# Fitting an antibody to a Pseudomonas secretion protein

A tryptophan sits on a strand of the target, general secretion pathway protein A from Pseudomonas, just beyond a loop that carries a lysine. Neighbouring strands and helices complete the site, and the binder is an antibody Fv. Nothing here is measured in a lab: every structure and every outcome is a computed prediction.

Target sequence: MAAAAKPAAGSNWYSSQAPGHYVVQILGTSSEATAQAYIAEQGGEYRYFKKTLQGKPLYVITYGNFPDRAAALAAIKVLPAKVQAGKPWPRTVASVQQELGASR

Starting antibody: VH: QVQLVQSGAEVKKPGASVKVSCKASGYTFTDHYINWMRQAPGQGLEWMGWINPLTGFATYADKFQGRVTFTLDTSISTAYMELSRLRSDDTAVYYCARDMLRDGYPSAFDIWGQGTLVTVSS VL: DVVMTQSPLSLPVTLGQPASISCRSSQSVVNSNGKTQLHWYLQKPGQSPQLLIYEVSNRFSGVPDRFSGSGSGTDFTLKISRVEAEDVGVYYCMQNSQDPATFGQGTKLEIK

Predicted structure:
Amino acid sequence: MAAAAKPAAGSNWYSSQAPGHYVVQILGTSSEATAQAYIAEQGGEYRYFKKTLQGKPLYVITYGNFPDRAAALAAIKVLPAKVQAGKPWPRTVASVQQELGASR
Amino acid sequence: QVQLVQSGAEVKKPGASVKVSCKASGYTFTDHYINWMRQAPGQGLEWMGWINPLTGFATYADKFQGRVTFTLDTSISTAYMELSRLRSDDTAVYYCARDMLRDGYPSAFDIWGQGTLVTVSS
Amino acid sequence: DVVMTQSPLSLPVTLGQPASISCRSSQSVVNSNGKTQLHWYLQKPGQSPQLLIYEVSNRFSGVPDRFSGSGSGTDFTLKISRVEAEDVGVYYCMQNSQDPATFGQGTKLEIK
């Protein structure tokens, strides 16, 4: 049986998105393997990026790409109940790009 | 000015229900989670749960599961908390509070309602 | 559930003197975003709680700079450098890193 390819951190994807757009932040984890498993299980529009928090890696999972905050907020309605219980919230692509730049 | 204004004090008998309102003004109601707390006389604060005003999704502390319901009327920027099958130890001041809007996550409760005294007595 | 333990529970203080309140959590209060969700509130007599310090050490808007927060791991401290009469009330620490959000028992600050 073929093993599914492990998803990779999407830093190039976030860098190529319009900075005024929004993603929905789902959760963070200190384990890249956990983030990769989450993405592989959920599929679709889930991605993750790595940032440094207090000198340690944190892997942040996001959902989608939305042209404005209202669209991102509306997308929360269609997320599974387990995901909604984690208090997902929109953030700008610019804020993600800034965190990716700070890790260089 | 950003504020949460709650409905007035209520006196109830055991077995009844109470519905407390929390009206938001000065900000976009659907932008912040609403939390509910209570404080029995002379006691500390107890969290009851939260609701997302945009989606209607709510979570309740286990102690209140099955007795409390959070609802909304977004047309008037108002959240409601209904507590059923009241007993004397439900006598408390009930508070609503919004969480701070932080980029990518909710944080502390920055704005609180003034509180609603609910007295349950036979 | 995360248990928040405050000490002291009663804190008589001479006007103009420093005060210190301890808060200890039974487990980590770091949420999934890596933020330490430990906050401090003041409830003045007859009022609703008001936010003083969020995320360990950040002073909320309008809070005087005589208030400061610190800590790491499971041990946190609120300090008042010079207590004023308006500081009277009950101080609560709170965590909301995970549900249920939980409060400490409160510390009643009084001028002696």
């Amino acid at each position: 049986m073929a093993a599914a390819a492990k998803p990779a951190a999407g830093s190039n994807w976030y860098s190529s998105q319009a900075p005024g757009h929004y993603v929905v932040q789902i959760l963070g984890t200190s384990s890249e393997a956990t983030a990769q498993a989450y993405i592989a299980e959920q599929g679709g529009e889930y991605r993750y990026f790595k940032k440094t928090l207090q000198g340690k890696p944190l892997y942040v999972i996001t959902y989608g790409n939305f042209p404005d905050r209202a669209a991102a907020l509306a997308a929360i309605k269609v997320l599974p109940a387990k995901v909604q219980a984690g208090k997902p919230w929109p953030r700008t692509v610019a804020s993600v790009q800034q965190e990716l730049g700070a890790s260089r | 000015q950003v504020q949460l204004v709650q409905s007035g004090a209520e006196v109830k008998k055991p077995g009844a229900s109470v519905k407390v309102s929390c009206k938001a003004s000065g900000y976009t109601f659907t932008d912040h989670y609403i939390n509910w707390m209570r404080q029995a006389p002379g006691q500390g604060l107890e969290w009851m749960g939260w609701i997302n005003p945009l989606t209607g999704f709510a979570t309740y502390a286990d102690k209140f599961q099955g007795r409390v319901t959070f609802t909304l009327d977004t047309s008037i920027s108002t959240a409601y908390m209904e507590l059923s099958r009241l007993r004397s130890d439900d006598t408390a001041v009930y508070y609503c509070a919004r969480d701070m809007l932080r980029d990518g996550y909710p944080s502390a409760f920055d704005i609180w309602g003034q509180g609603t005294l609910v007295t349950v007595s036979s | 559930d995360v248990v928040m333990t405050q000490s002291p529970l009663s804190l008589p203080v001479t006007l103009g003197q420093p005060a210190s309140i301890s808060c200890r959590s039974s487990q980590s209060v770091v949420n999934s975003n890596g933020k330490t969700q430990l906050h401090w509130y003041l409830q003045k007599p007859g009022q609703s709680p008001q936010l003083l310090i969020y995320e360990v050490s950040n002073r909320f808007s309008g809070v005087p700079d005589r208030f400061s927060g610190s800590g790491s791991g499971t041990d946190f401290t609120l300090k008042i450098s010079r207590v004023e009469a308006e500081d009277v009330g009950v101080y609560y620490c709170m965590q909301n890193s995970q549900d249920p959000a939980t409060f400490g028992q409160g510390t009643k600050l009084e001028i002696k």

Antibody residues are marked HC (heavy chain) or LC (light chain) and numbered sequentially along each chain. Unmarked residues belong to the target. Each design is made from, and compared with, the current lead, which at first is the starting antibody.

## The strand at G28 and the loop at K87

The first design combines LC S32N and LC D99A. LC S32, in CDR-L1, shares a backbone hydrogen bond with target G28, while LC D99, in CDR-L3, has no lasting contact. Is this design predicted to lose or gain affinity?

It loses predicted affinity and is dropped. The antibody cannot be placed reliably on the target, so contacts offer no explanation, and neither mutation can be blamed alone.

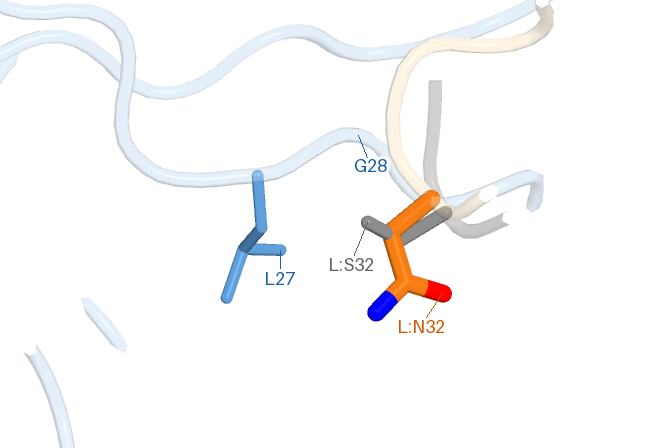
LC S32N beside target L27 and G28, with the old side chain gray, the new one orange and target residues blue. Each close-up shows one of several predicted models, with close polar atoms joined by dashes; some don't hold up in repeat predictions, and the text doesn't count them.

HC D99, in CDR-H3, forms a salt bridge with target K87. Would you expect HC D99R to be affinity-enhancing, affinity-reducing or affinity-neutral?

Strongly affinity-reducing, by prediction, so the aspartate stays. No dependable pose emerges, but the likely cause is charge reversal: arginine would repel the lysine that aspartate attracts.

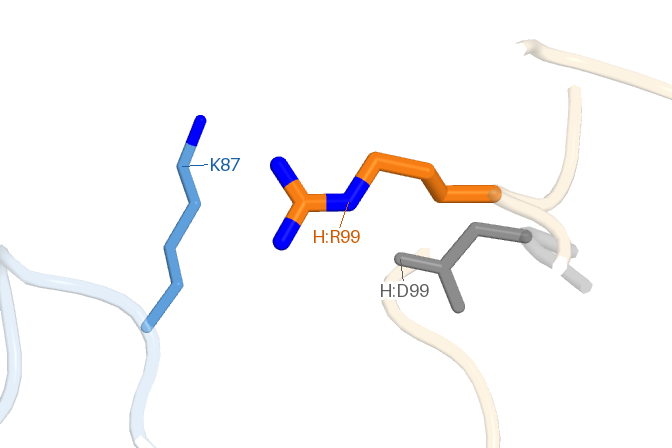
HC D99R beside target K87.

HC L101I changes a CDR-H3 leucine resting on target W89. With it come LC S32N, at the backbone link to G28, and LC N33F, replacing an asparagine that hydrogen-bonds to Q25. Gain, loss or no change?

A predicted gain, and this becomes the current lead. LC F33 spreads over Q25, L27, G28 and V60, while LC N32 leans on G28 without the backbone bond. HC I101 stays on W89, and the HC D103 backbone picks up a hydrogen bond to Q25. Covering a partly hydrophobic strand surface with a ring is a plausible benefit, though the mutations share the credit.

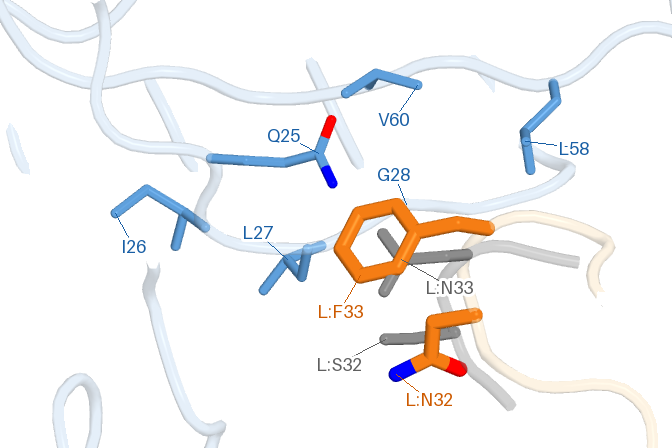
LC N33F and LC S32N beside target Q25, L27, G28 and V60.

HC W50, in CDR-H2, lies against target A85 and K87. How would you characterise the predicted binding of HC W50Y?

Essentially unchanged, and the current lead keeps tryptophan. Tyrosine retains K87 but gives up A85, and HC Y33 loses its hydrogen bond to the P88 backbone. Meanwhile, HC L54 reaches I76 and LC D99 forms a salt bridge with K87, which may offset the losses.

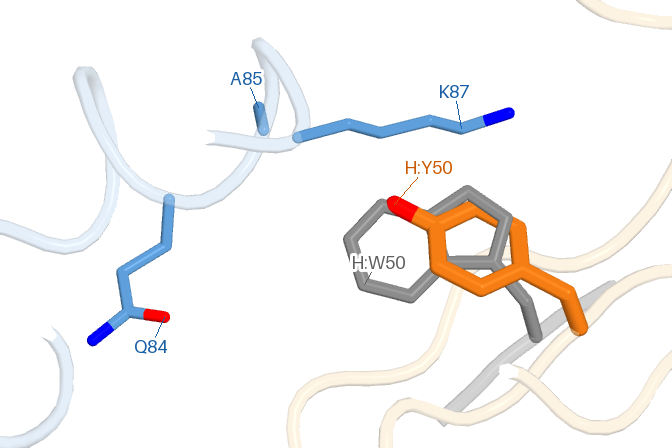
HC W50Y beside target Q84, A85 and K87.

HC Y33, in CDR-H1, touches K87 and W89 and hydrogen-bonds to P88. HC W50 meets A85 and K87, and LC F33 covers the patch around L27. Do HC Y33E, HC W50L and LC F33M together lose or gain predicted affinity?

They lose heavily in the prediction and are discarded. The pose is too uncertain to read. Removing three rings probably sacrifices broad packing surfaces, but their separate costs are unknown.

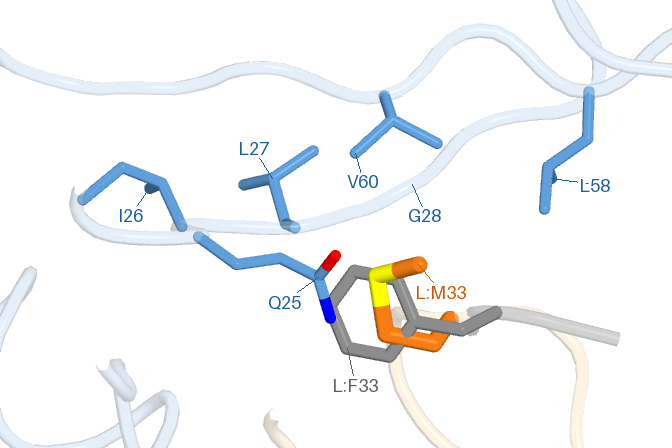
LC F33M beside target Q25, L27, G28 and V60.

## CDR-L1 and the flanks of the site

LC Q37, in CDR-L1, makes no consistent contact with the target. In predicted affinity, is LC Q37L enhancing, reducing or neutral?

Enhancing, and the mutation joins the current lead. Leucine makes no consistent contact either, so the interface does not explain the gain. An effect on the loop's shape is possible, but speculative.

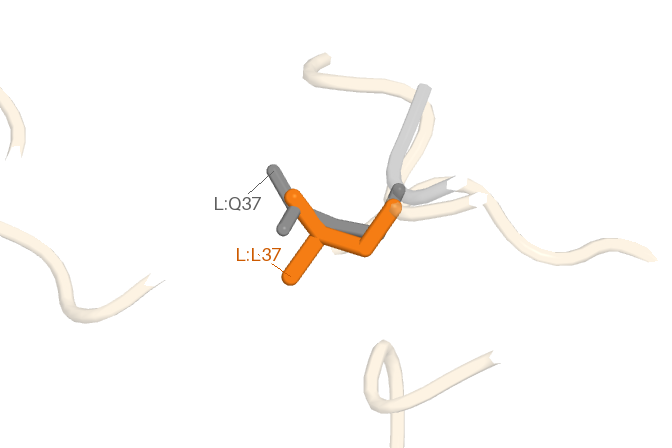
LC Q37L, with no target residue near enough to draw.

HC F57, in CDR-H2, rests on the helical residues A81, Q84 and A85. HC D103, in CDR-H3, now forms a salt bridge with R91. Gain, loss or no change from HC F57V with HC D103G?

A large predicted loss, with no trustworthy pose, and neither mutation is kept. Valine may be too short to cover the helix, while glycine removes a charge and may loosen the loop.

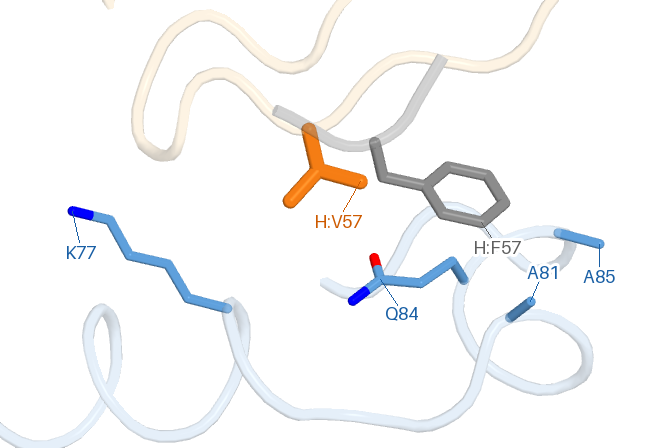
HC F57V beside target K77, A81, Q84 and A85.

Now HC F57V is paired with HC D103S, altering the same helix contact and the same salt bridge. How would you characterise the outcome?

Predicted binding is again severely impaired, the pose is again unresolved, and the current lead stands. Serine offers no rescue, so glycine's flexibility is unlikely to be the whole story. Both designs lack the ring and the acid, and either absence could be responsible.

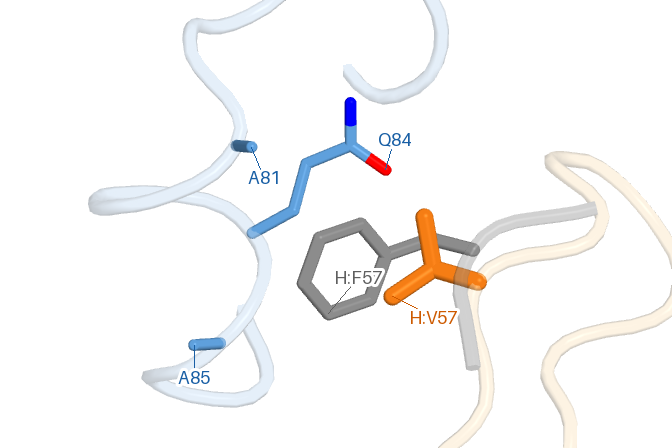
HC F57V beside target A81, Q84 and A85.

HC D31, in CDR-H1, pairs with the charge of target R69, and LC F33 now covers Q25 through G28 as well as V60. Does HC D31E with LC F33R lose or gain predicted affinity?

Neither, so the current lead is retained. HC E31 preserves the salt bridge and also touches L73. LC R33 leaves the strand patch for a salt bridge with target E99, lying against the like-charged R91. CDR-H3 gains hydrogen bonds to P90 and T92, while HC G104 lets go of Q25 and LC N32 of G28. These exchanges may roughly cancel.

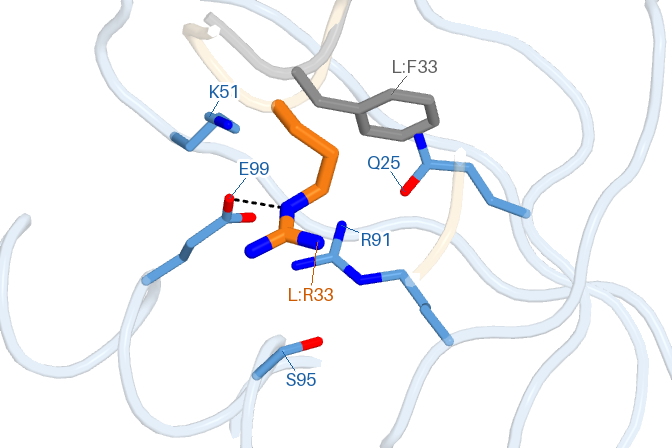
LC F33R near target Q25, R91 and E99, with the old binder laid onto the new pose.

## The surface around W89 and Q25

In the current lead, HC D99 no longer holds a steady contact, and HC I101 sits on W89. Would you expect HC D99E with HC I101M to enhance affinity, reduce it or leave it alone?

The pair enhances predicted affinity and is carried forward. HC E99 restores the salt bridge to K87, and HC M101 remains on W89. HC L54 adds I76, while HC D103 and HC G104 hydrogen-bond to the backbones of T92 and P90, respectively. Glutamate's extra reach and methionine's flexibility may help the loop settle, although neither is tested alone.

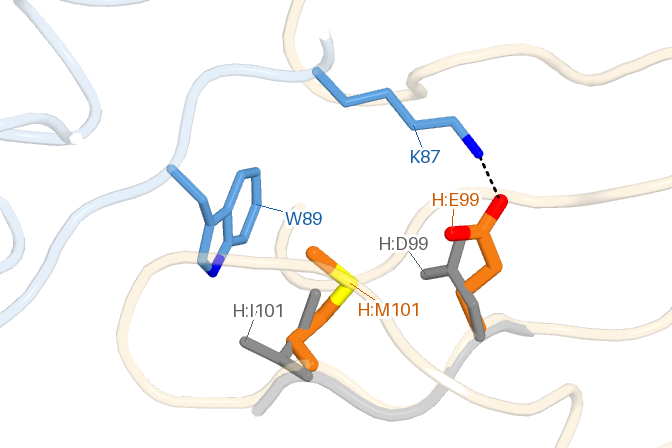
HC I101M and HC D99E beside target K87 and W89.

HC T30 only grazes W89, whereas HC Y33 lies against K87 and W89 and bonds to the P88 backbone. Gain, loss or no change from HC T30L with HC Y33M?

A large predicted loss, and both are dropped. HC L30 still only grazes W89. HC M33 touches K87 and W89 but lacks the hydrogen bond, and HC W50 loses A85. The missing ring or hydroxyl is the natural suspect, though the leucine may contribute.

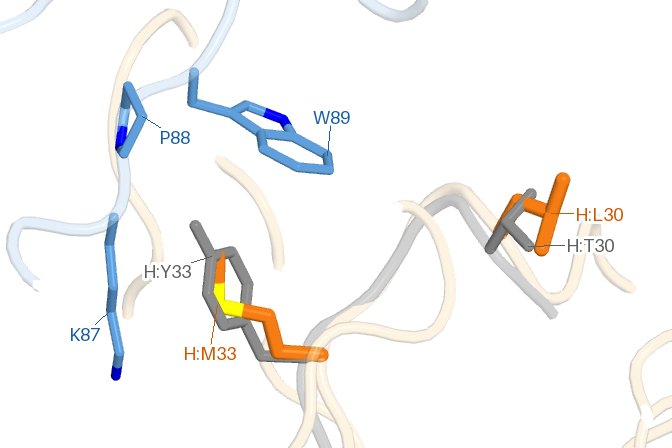
HC Y33M and HC T30L beside target K87, P88 and W89.

LC F33 covers Q25 through G28 and V60, and its backbone now hydrogen-bonds to K51. How would you characterise the binding outcome of LC F33Q?

Greatly impaired in the prediction, so phenylalanine stays. Glutamine keeps only L27. LC N32 gains a backbone bond to G28, but across the site HC L54 loses I76 and K77, and HC T55 loses Q84. This single mutation suggests that the patch favors a broad hydrophobic face. Glutamine also lacks the charge that may have let arginine compensate elsewhere.

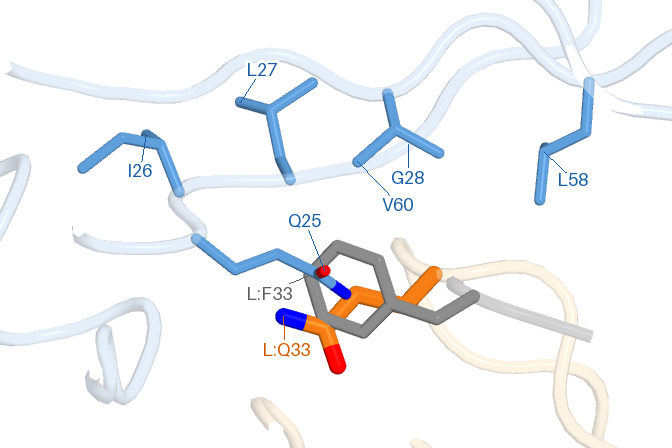
LC F33Q beside target Q25, L27, G28 and V60.

HC Y105, in CDR-H3, just brushes Q25 and W89. Does HC Y105I lose or gain affinity relative to the current lead?

It loses predicted affinity and is set aside. Isoleucine brushes only Q25. Nearby, HC D103 gains a backbone bond to Q25 but parts from R91, T92 and S95. The tyrosine may therefore help shape the loop so that its neighbour can reach the target.

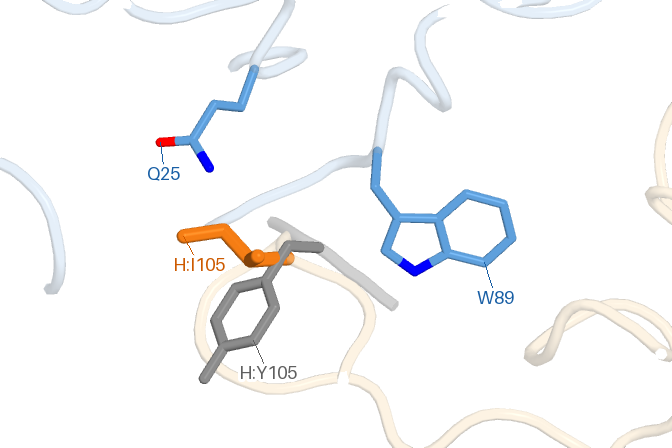
HC Y105I beside target Q25 and W89.

HC Y33F removes just the hydroxyl from the tyrosine that meets K87, W89 and the P88 backbone. Would you class its predicted effect on affinity as enhancing, reducing or neutral?

Neutral, and tyrosine is retained. Phenylalanine still lies against K87 and W89, although the P88 bond disappears and HC T55 loses I76. That hydrogen bond seems dispensable, which points to the ring as the useful feature. Both poor designs that altered this position removed it, albeit alongside other mutations.

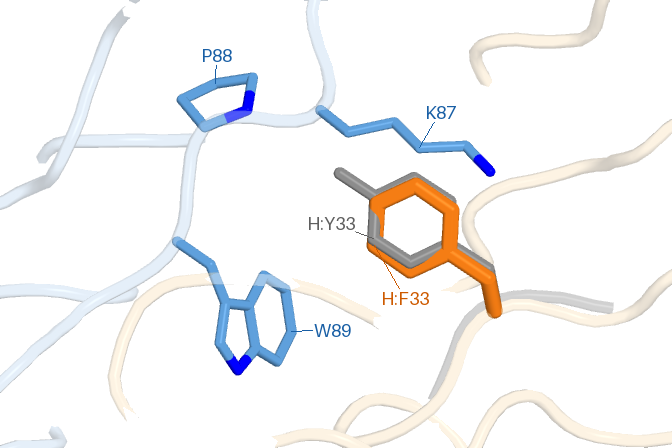
HC Y33F beside target K87, P88 and W89.

## Where CDR-H2 meets the helices

HC N52, in CDR-H2, skims W89. HC D103 touches R91 and hydrogen-bonds to T92 and S95, while the HC G104 backbone bonds to Q25 and P90. Gain, loss or no change from HC N52W, HC D103S and HC G104P?

A predicted loss, leaving the current lead in place. HC W52 reaches L73, I76 and W89, and CDR-H3 adds contacts with R69 and W89. However, HC S103 loses the hydrogen bonds, and HC P104, which keeps Q25 and touches R91, loses P90. Some packing on I76, A85 and K87 also goes. The added contacts apparently cannot repay these losses, though no single mutation is isolated.

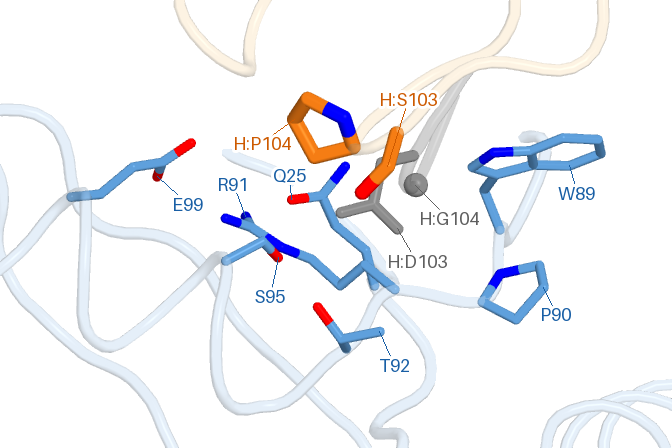
HC G104P and HC D103S beside target Q25, P90, R91, T92 and S95.

HC T55 nestles against I76, K77 and Q84. How would you characterise the predicted binding of HC T55W?

Impaired, so threonine stays. Tryptophan touches the same residues and even adds a hydrogen bond to Q84. Yet HC L54 loses I76 and K77, and LC F33 loses its bond to K51. The bulky ring probably displaces its neighbour from the helix.

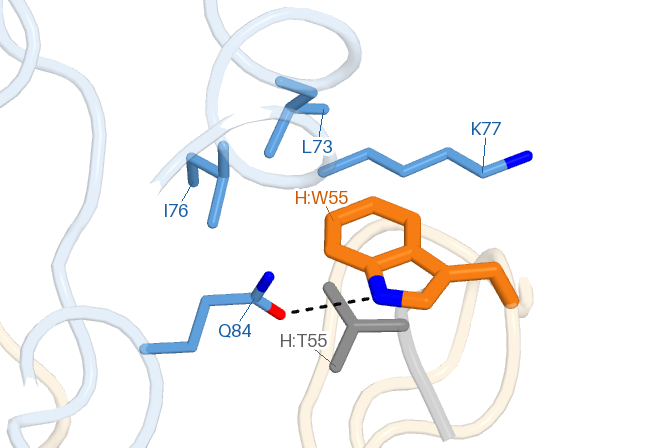
HC T55W beside target L73, I76, K77 and Q84.

HC H32, in CDR-H1, makes glancing contact with W89, and HC L54 lies along L73, I76 and K77. Does HC H32W with HC L54D lose or gain predicted affinity?

It suffers a large predicted loss and is discarded. HC W32 still hardly reaches W89, and HC D54 retains only L73. Packing appears elsewhere on R69, K87 and Q25, but HC T55 loses Q84 and HC D103 loses R91 and T92. Placing a charge against a hydrophobic helix face is a likely cost, though the added tryptophan may also disturb the fit.

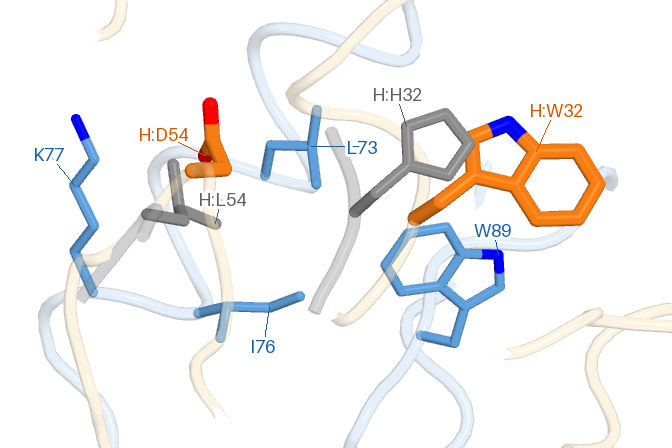
HC L54D and HC H32W beside target L73, I76, K77 and W89.

## What the site asks of a binder

The best design overall carries HC D99E, HC L101M, LC S32N, LC N33F and LC Q37L. It is predicted to bind far better than the start, and its interface is modelled with confidence.

Final antibody: VH: QVQLVQSGAEVKKPGASVKVSCKASGYTFTDHYINWMRQAPGQGLEWMGWINPLTGFATYADKFQGRVTFTLDTSISTAYMELSRLRSDDTAVYYCAREMMRDGYPSAFDIWGQGTLVTVSS VL: DVVMTQSPLSLPVTLGQPASISCRSSQSVVNNFGKTLLHWYLQKPGQSPQLLIYEVSNRFSGVPDRFSGSGSGTDFTLKISRVEAEDVGVYYCMQNSQDPATFGQGTKLEIK

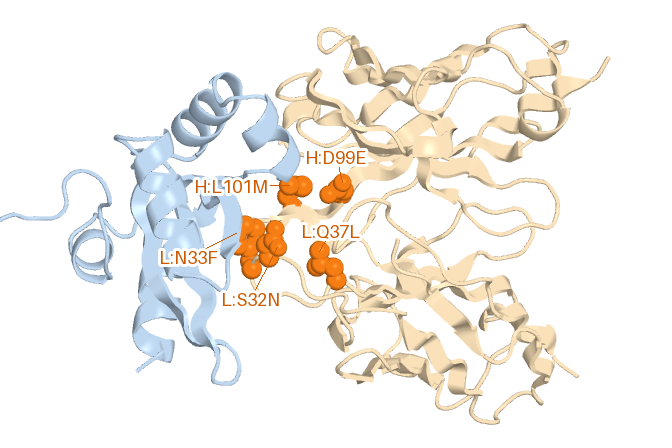
The whole final complex, with the target pale blue, the binder pale orange and side chains that differ from the start as orange spheres.

The predictions favor aromatic rings at LC position 33, over the L27 patch, and at HC position 33, against K87 and W89. They favor an acid at HC position 99 facing K87, best as glutamate accompanied by HC M101 on W89. Along the helices, the favored set is hydrophobic HC L54, compact HC T55 and aromatic HC F57, and in CDR-H3 it is HC D103, HC G104 and HC Y105. Of these six, only HC T55 and HC Y105 are tested alone. HC position 50 accepts tryptophan or tyrosine, either acid at HC position 31 pairs with R69, and LC L37 helps without steady contact.

The predictions argue against a positive charge facing K87, a small polar group on the L27 patch, and excess bulk at HC position 55. Less directly, they also argue against an acid on the L73 helix face, stripping away the interface's rings, or breaking the hydrogen bonds of CDR-H3.